User: What surface does this antibody cover on the FeoA-like domain protein, a ferrous iron transporter protein from an unclassified Helicobacter?

Target: MTLINAVHGKYYKIDKIDTKNQELINRFMSLGVYEGTVVTPAFETSLKQTYSVYIDGMQVALRRSEAKIIYIEEVVGEAVDNA

Starting Fv: VH: EVKLEESGGGLVQPGRSMKLSCVASGFYFSDSQMNWVRQSPEKGLEWIAQILSKAFNYETYYSDSVKGRFTISRDDSKSSVYLQMKNLRSEDMGIYYCTWGNSAQKNWGQGTSVTVSS VL: DVVMTQTPLSLPVSLGDQASISCRSSQSDNPLYGYLTLHWYLQKPGQSPKLLIHRASNRASGVPDRFSGSGSGTDFTLKISRVEAEDLGVYFCSQNLPHSITFGGGTKLELK

Predicted structure:
């Protein structure tokens, strides 16, 4: 599933980002959007062109086209990852 | 390399105003939220203010200790963030840092000293 | 408001000792939130704070593996397996919140 399918109140780990566009990858990394990052939706969203998420308490805005290429996996409990 | 450089501190009398500046480089400034944090011997590290990026209409947030007296602002064309401080009190004395980060990086400037004395 | 309680306030050591610093957050709503937003800094004399550990257990770039962070929920620990002279200074924990940041009171790591 991708970030556009994320449910408010849940936490997700970024599994991959499906692009070869280096400028977009660099911008994402500056925002903390990279593989292994845990994100949570800032608001309930559906049918919107802008997606807002929290990463480390920081609010990040993504276009729908950007959210569509960010693949995620739901995270539960304390076993978050190995960073 | 990320760099944050504060300026504008110094000596100020109680009740007066002062404006701090921070020039940033080495990251996507216009996409980033920015914070001011101060440090004093009595209170340690204390978050002061936050300004969001353009994508969030530059929304601002303040600690209760400064709300109504301090104003955070930014100029993306100059990669700069500001802190306008009005009606300064002795408890505002300290070293002021601008800060930036993401989930894996946290950067602080060198700080600018504010002394409130008559 | 979230309060970060850090202990001890002062930690005298000899070089080569193991050191342990505790940080407790009053925020308990979600165990993942604490773990994902808890950071440790070292401030050496005359310097600004420098990131040491991010997200409770992840060493920042260039930080030696003698530093380790652990914990979950509201209770977090920073350990130094063998203290070196360059490790002396003040350690702070912090927790990033939506639209604010809360810091611990600091722990001064100093020679006996």
């Amino acid at each position: 599933m991708t970030l556009i399918n994320a449910v408010h109140g849940k936490y997700y780990k970024i599994d991959k980002i499906d692009t070869k566009n280096q400028e977009l990858i660099n911008r994402f990394m500056s925002l903390g959007v990279y593989e292994g990052t845990v994100v949570t939706p800032a608001f309930e969203t559906s049918l919107k062109q802008t997606y807002s998420v929290y990463i480390d308490g920081m609010q990040v805005a993504l276009r729908r086209s950007e959210a569509k290429i960010i693949y995620i996996e739901e995270v539960v409990g304390e076993a978050v990852d190995n960073a | 390399e990320v760099k944050l450089e504060e300026s504008g501190g110094g000596l100020v009398q109680p009740g007066r105003s002062m404006k701090l500046s921070c020039v940033a480089s080495g990251f996507y400034f216009s996409d980033s939220q920015m914070n001011w944090v101060r440090q004093s011997p009595e209170k340690g590290l204390e978050w002061i203010a936050q300004i969001l990026s353009k994508a969030f209409n530059y929304e601002t947030y303040y600690s209760d200790s400064v709300k109504g007296r301090f104003t955070i602002s930014r100029d993306d064309s100059k990669s700069s963030v500001y802190l306008q401080m009005k009606n300064l009190r002795s408890e505002d004395m300290g070293i002021y840092y601008c800060t930036w980060g993401n989930s894996a990086q946290k950067n602080w400037g060198q700080g600018t000293s504010v002394t409130v004395s008559s | 408001d979230v309060v970060m309680t850090q202990t001890p306030l002062s930690l005298p050591v000899s070089l080569g000792d193991q050191a342990s610093i505790s940080c407790r957050s009053s925020q308990s709503d979600n165990p993942l939130y604490g773990y994902l937003t808890l950071h440790w800094y070292l401030q050496k004399p005359g310097q600004s704070p420098k990131l040491l550990i991010h997200r409770a257990s992840n060493r920042a770039s260039g930080v030696p593996d003698r530093f380790s962070g652990s914990g979950s929920g509201t209770d977090f620990t920073l350990k130094i397996s063998r203290v070196e002279a360059e490790d002396l200074g003040v350690y702070f924990c912090s927790q990033n919140l939506p639209h604010s940041i809360t810091f611990g009171g600091g722990t001064k790591l100093e020679l006996k």

Advisor: It spans a helix, neighboring strands and loops. The heavy chain covers the target's helix around R27 and S30 and the strand around Q59, while the light chain surrounds target D56 and reaches Y11. Numbering is sequential along each chain, and antibody residues are always marked heavy or light. All structures and binding outcomes here are a model's predictions, not measurements.

User: How does a mutant with heavy Y28D, light L36S and light P98V fare? Heavy Y28 lies along the target helix and hydrogen-bonds to E23, light L36 touches target Y11 and V38, and light P98 meets target Y54.

Advisor: Computed binding goes down sharply, and no reliable pose emerges. Lost nonpolar surface and an acid near target E23 are both plausible causes.

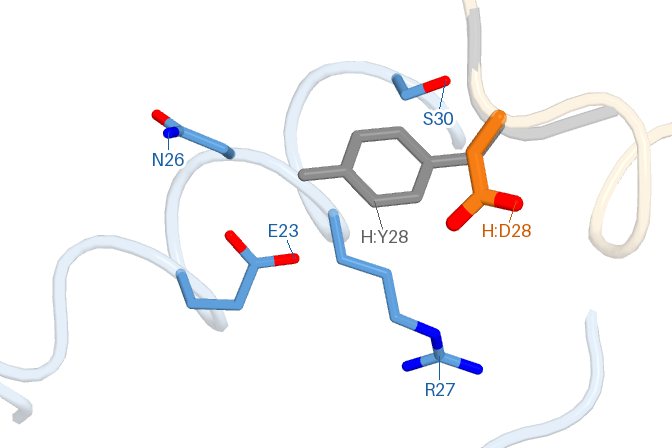
Heavy Y28D on the parent pose near target E23, N26, R27 and S30, with the old side chain gray, the new orange and the target blue. Here and below, any dashes link polar atoms that lie close in one sampled model; a bond that most other predictions lack is treated as absent in the text.

User: What about heavy S103Q, light N30R and light L32M? Heavy S103 hydrogen-bonds to target Y34, light N30 touches target Y11, and light L32 meets target Y11, V75 and V80.

Advisor: This mutant is predicted to bind better and becomes the parent sequence. Heavy Q103 keeps the bond to Y34, light R30 bonds to target G9's backbone, and light M32 only grazes the target. Heavy A104 gains a backbone bond to target D56, while heavy K106 loses its salt bridge there. No single change can be credited.

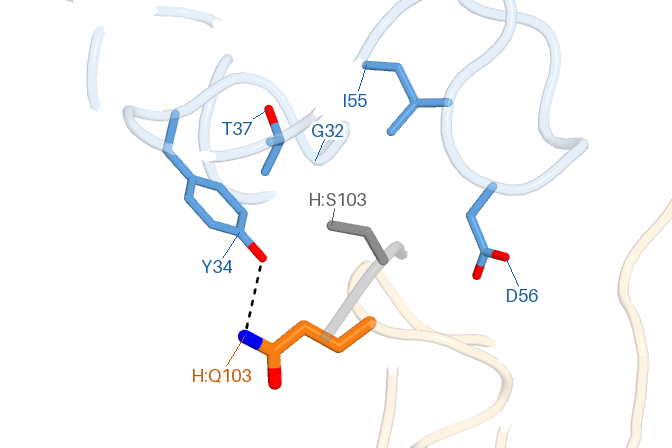
Heavy S103Q among target G32, Y34, T37, I55 and D56.

User: And heavy Y28I, heavy L52S and light T37S? The old residues rest against target R27 and S30, brush Q59 and touch D56, respectively.

Advisor: The calculation strongly disfavors them. Heavy I28 still meets the helix, but both serines make little contact, and heavy Q33 loses its bond to target Q59's backbone. Smaller side chains may loosen the fit.

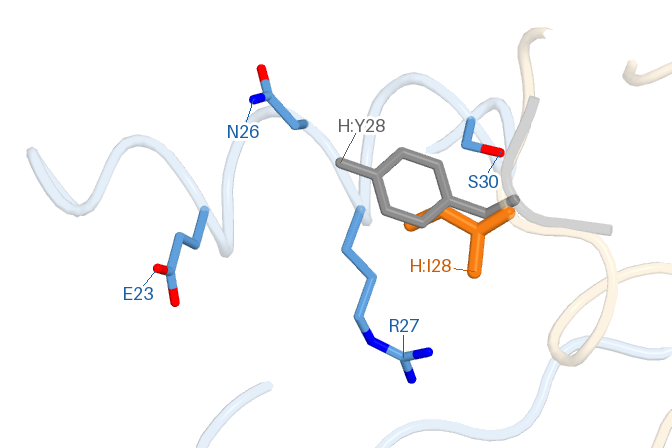
Heavy Y28I beside target E23, N26, R27 and S30.

User: Heavy Q103 hydrogen-bonds to target Y34. What does Q103Y do?

Advisor: It is predicted to be very harmful, leaving no dependable pose. A rigid ring probably cannot fit where serine and flexible glutamine do.

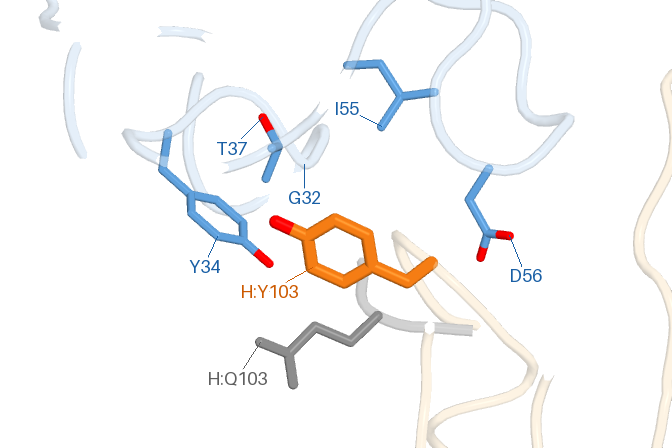
Heavy Q103Y on the parent pose, with target G32, Y34, T37, I55 and D56.

User: Light N96 sits against target D56 and hydrogen-bonds to it. How about N96G?

Advisor: Computed binding drops steeply. Glycine makes no lasting target contact. As this is the only change, the amide's bond to the carboxylate likely matters, though glycine may also make the loop floppier.

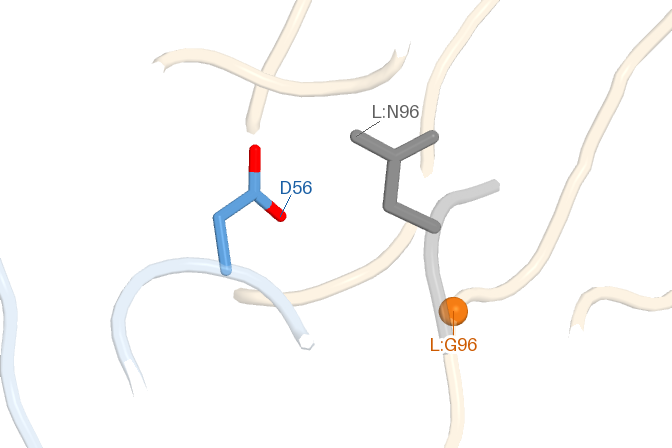
Light N96G beside target D56.

User: What follows from heavy D31F, heavy Q103N and light S57H? Heavy D31 forms a salt bridge with target R27, heavy Q103 bonds to target Y34, and light S57 skims target V80 and N82.

Advisor: By the model, this mutant is much less likely to bind, and its placement is uncertain. Phenylalanine cannot pair with arginine's charge, which is one possible cause.

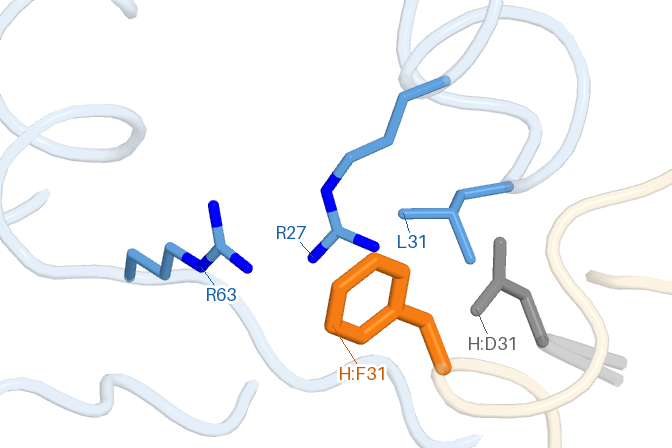
Heavy D31F with target R27, L31 and R63.

User: Suppose heavy D31F comes with heavy Y28I and light Y33F? Heavy D31 and Y28 both contact target R27, and light Y33 leans on target Y11.

Advisor: Predicted binding is far worse, again without a trustworthy pose. Each change removes a polar group, and the heavy pair may together weaken the hold on the helix.

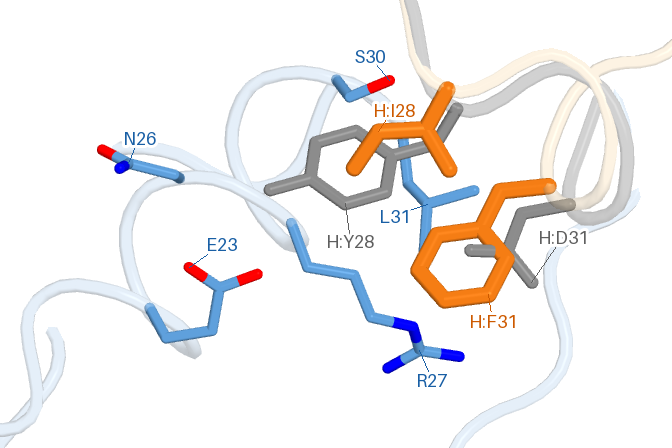
Heavy Y28I and D31F on the parent pose, with target E23, N26, R27, S30 and L31.

User: How do heavy F27Y, light S57R and light P98F compare? Heavy F27 grazes target S30, light S57 skims target V80 and N82, and light P98 rests on target Y54.

Advisor: They are strongly disfavored by the calculation. Light F98 reaches target T40 and Y54, but light H99 stops nestling against target Q59, and the other new residues contribute little contact. Replacing proline may reshape the loop.

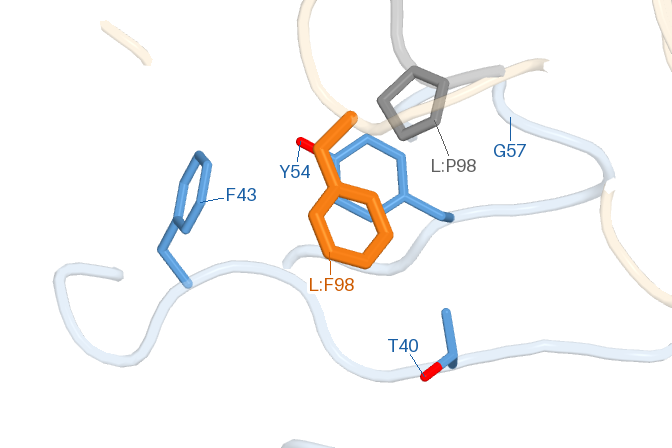
Light P98F near target T40, F43, Y54 and G57.

User: Heavy F56 covers target Q59, V60 and A61. What happens with F56L?

Advisor: Computed binding goes up, and this becomes the parent sequence. Leucine keeps Q59 and A61 while giving up V60, and light M32 and Y33 now meet target G77. A smaller hydrophobic group may let the Fv settle more comfortably.

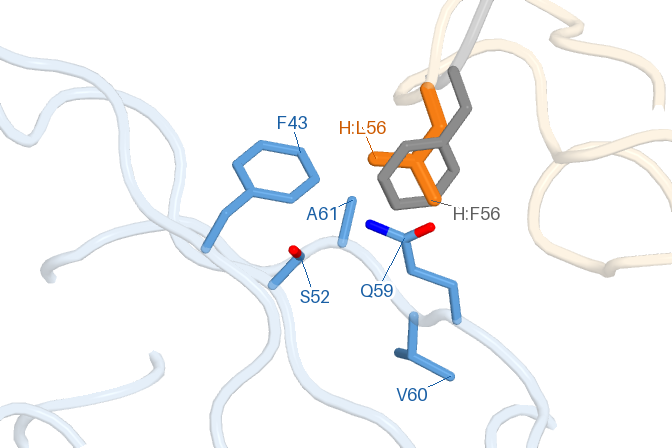
Heavy F56L with target F43, S52, Q59, V60 and A61.

User: Light L97 only brushes target G57. What about L97S?

Advisor: It is predicted to bind worse. Serine brushes G57 too, while light Y33 loses target G77. The local contacts do not explain the drop.

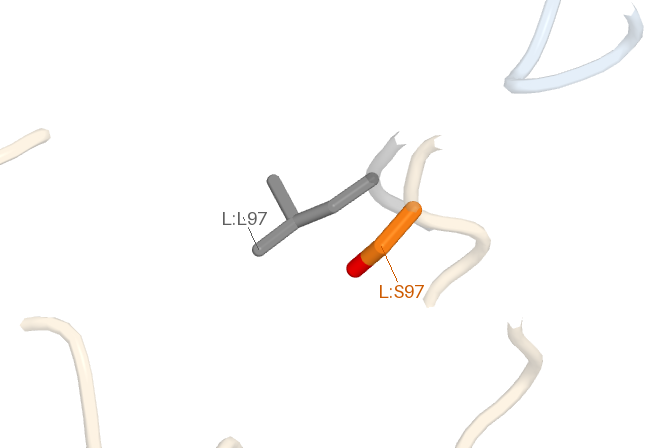
Light L97S, with no target residue close enough to draw.

User: And heavy D31F with light P31M and light R55K? Heavy D31 pairs with target R27, light P31 touches target V80, and light R55 touches target V38.

Advisor: Computed binding falls a long way, with no settled pose. Every mutant carrying heavy D31F behaves this way, which suggests the salt bridge matters, although the change never appears alone.

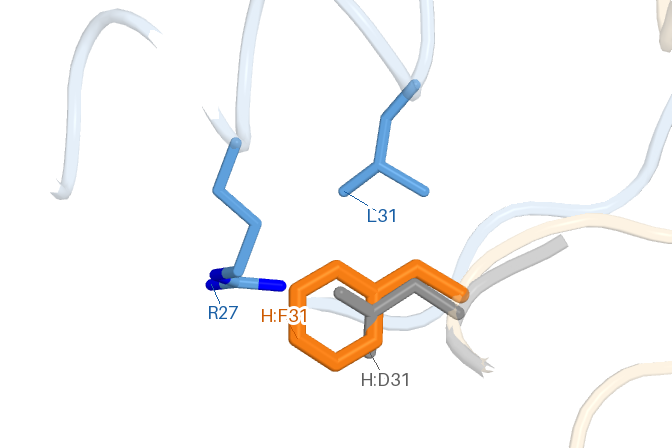
Heavy D31F on the parent pose beside target R27 and L31.

User: What of heavy Y28F, light L36I and light R55Y? Heavy Y28 lies against target R27 and S30, light L36 against target Y11 and V38, and light R55 against V38 too.

Advisor: The set is predicted to be very harmful. Heavy F28 stays on the helix without the backbone bond to S30, light I36 adds target V80, and light Y55 meets target D56. Light R30 loses its bond to target G9. Removing a positive charge near D56 could contribute, but the cause is unresolved.

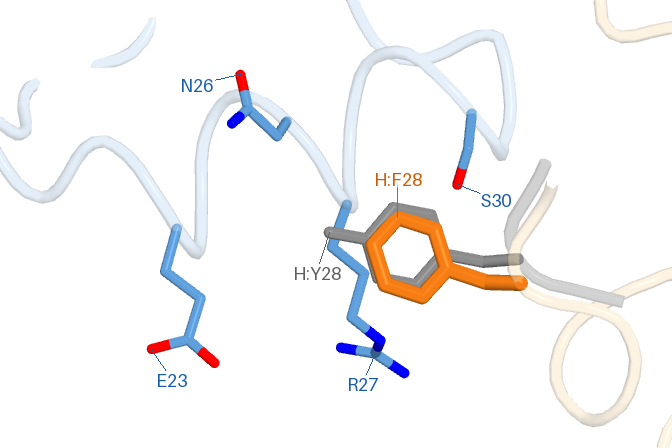
Heavy Y28F against target E23, N26, R27 and S30.

User: Heavy N102 hydrogen-bonds to the backbone of target M29. How does N102Y fare?

Advisor: The model makes it much less likely to bind. Tyrosine lies against target L31 and G32 but loses that bond. A small amide probably suits the exposed backbone at the helix end better than a ring.

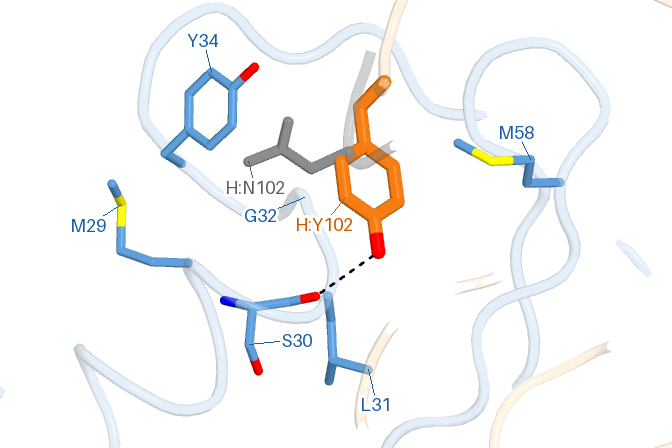
Heavy N102Y with target M29, S30, L31, G32, Y34 and M58.

User: What about heavy Q105K, light R30N and light L97S? Heavy Q105 grazes target M58, light R30 bonds to target G9's backbone, and light L97 brushes target G57.

Advisor: The calculation favors this mutant, making it the parent sequence. Heavy K105 and light N30 have no persistent target contact, and light S97 still brushes G57. However, heavy N102 and Q103 gain bonds to the backbone of target S30 and G32, respectively, as heavy A104 loses its bond to target D56. The benefit may be indirect and context-dependent, since light L97S alone is disfavored in the previous parent.

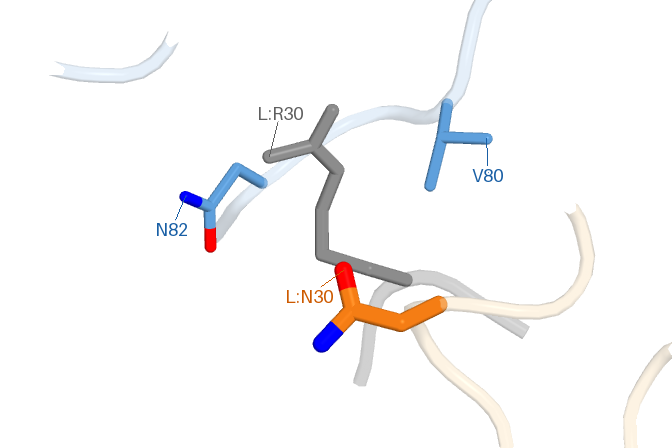
Light R30N near target V80 and N82, with the old binder laid onto the new pose.

User: How about heavy L56I, light D29Y and light P98G? Heavy L56 touches target Q59 and A61, light D29 has no regular target contact, and light P98 rests on target Y54.

Advisor: Predicted binding is much worse. Heavy I56 keeps the same partners and light Y29 finds none, but light G98 leaves Y54 and light N96 loses a bond to target D56. Glycine may relax a loop that proline holds in position.

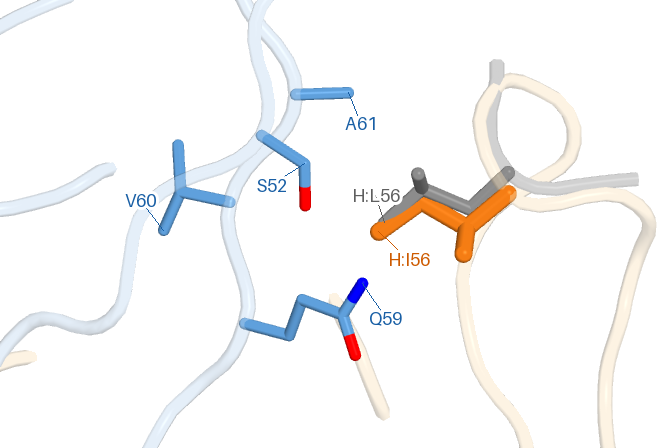
Heavy L56I with target S52, Q59, V60 and A61.

User: Heavy N102 now bonds to the backbone of target M29 and S30 and touches G32. What does N102Y do in this parent?

Advisor: Computed binding goes down. The ring contacts target L31 and M58 without those bonds, and heavy Y28 loses target E23. In both backgrounds, nonpolar contact seems a poor substitute for bonding to the backbone.

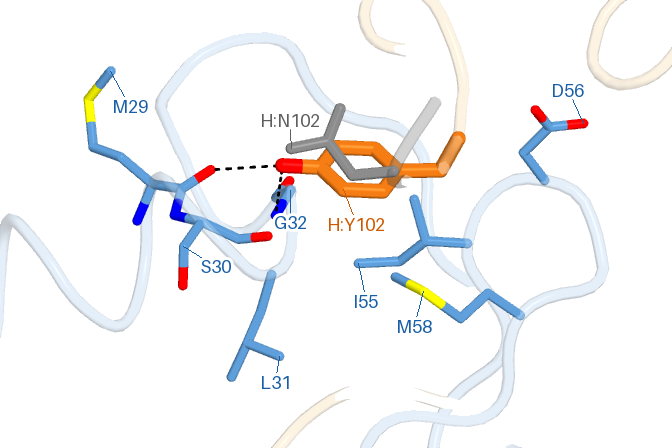
Heavy N102Y among target M29, S30, L31, G32, I55, D56 and M58.

User: Light M32 touches target G77. And M32Y?

Advisor: It is predicted to be harmless but no help, so the parent sequence stays. Tyrosine spreads over target G77, E78 and A79, with a backbone bond to E78. This stretch near the target's end may be too flexible to reward extra contact.

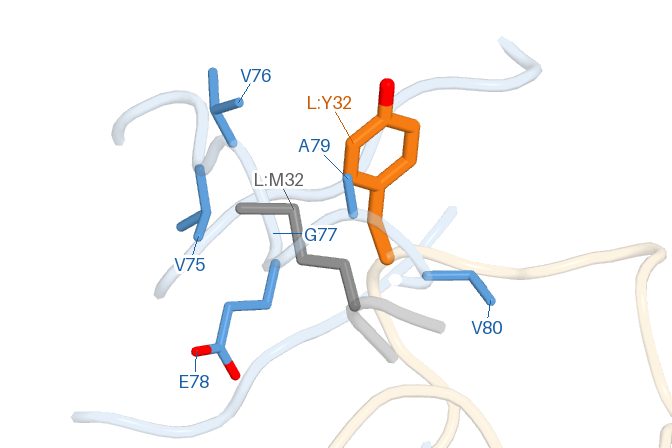
Light M32Y beside target V75, V76, G77, E78, A79 and V80.

User: Which design comes out best, and what does this target want?

Advisor: The best carries heavy F56L, S103Q and Q105K with light L32M and L97S, while light N30 is back to its starting identity. It is predicted to bind far better than the start, with a confidently modelled interface.

Final Fv: VH: EVKLEESGGGLVQPGRSMKLSCVASGFYFSDSQMNWVRQSPEKGLEWIAQILSKALNYETYYSDSVKGRFTISRDDSKSSVYLQMKNLRSEDMGIYYCTWGNQAKKNWGQGTSVTVSS VL: DVVMTQTPLSLPVSLGDQASISCRSSQSDNPMYGYLTLHWYLQKPGQSPKLLIHRASNRASGVPDRFSGSGSGTDFTLKISRVEAEDLGVYFCSQNSPHSITFGGGTKLELK

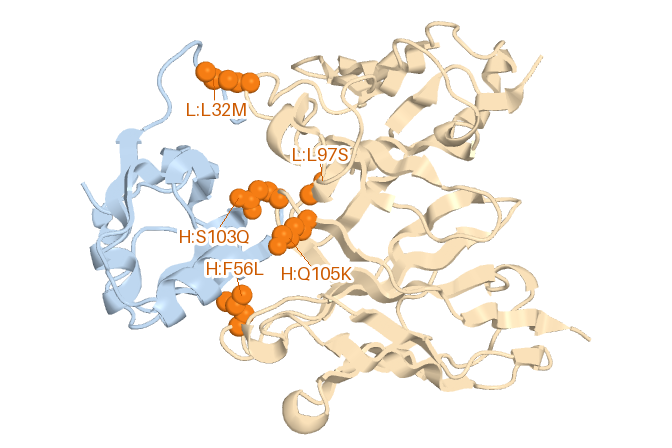
The final complex, with the target pale blue, the binder pale orange and side chains that differ from the start as orange spheres.

The predictions favor polar partners around target D56: light N96 and H39 for hydrogen bonds, and heavy K106 for a salt bridge. At the helix end, they favor amides, with heavy N102 bonding to the backbone of target M29 and S30, and heavy Q103 reaching target G32, Y34 and T37. Against target Q59 and A61, they prefer leucine to phenylalanine at heavy 56.

They also support keeping heavy Y28 along the helix, acidic heavy D31 opposite target R27, and light P98 against target Y54, though that evidence comes only from combined changes. They disfavor tyrosine at heavy 102 or 103 and glycine at light 96, and give no reward for tyrosine's added contact at light 32.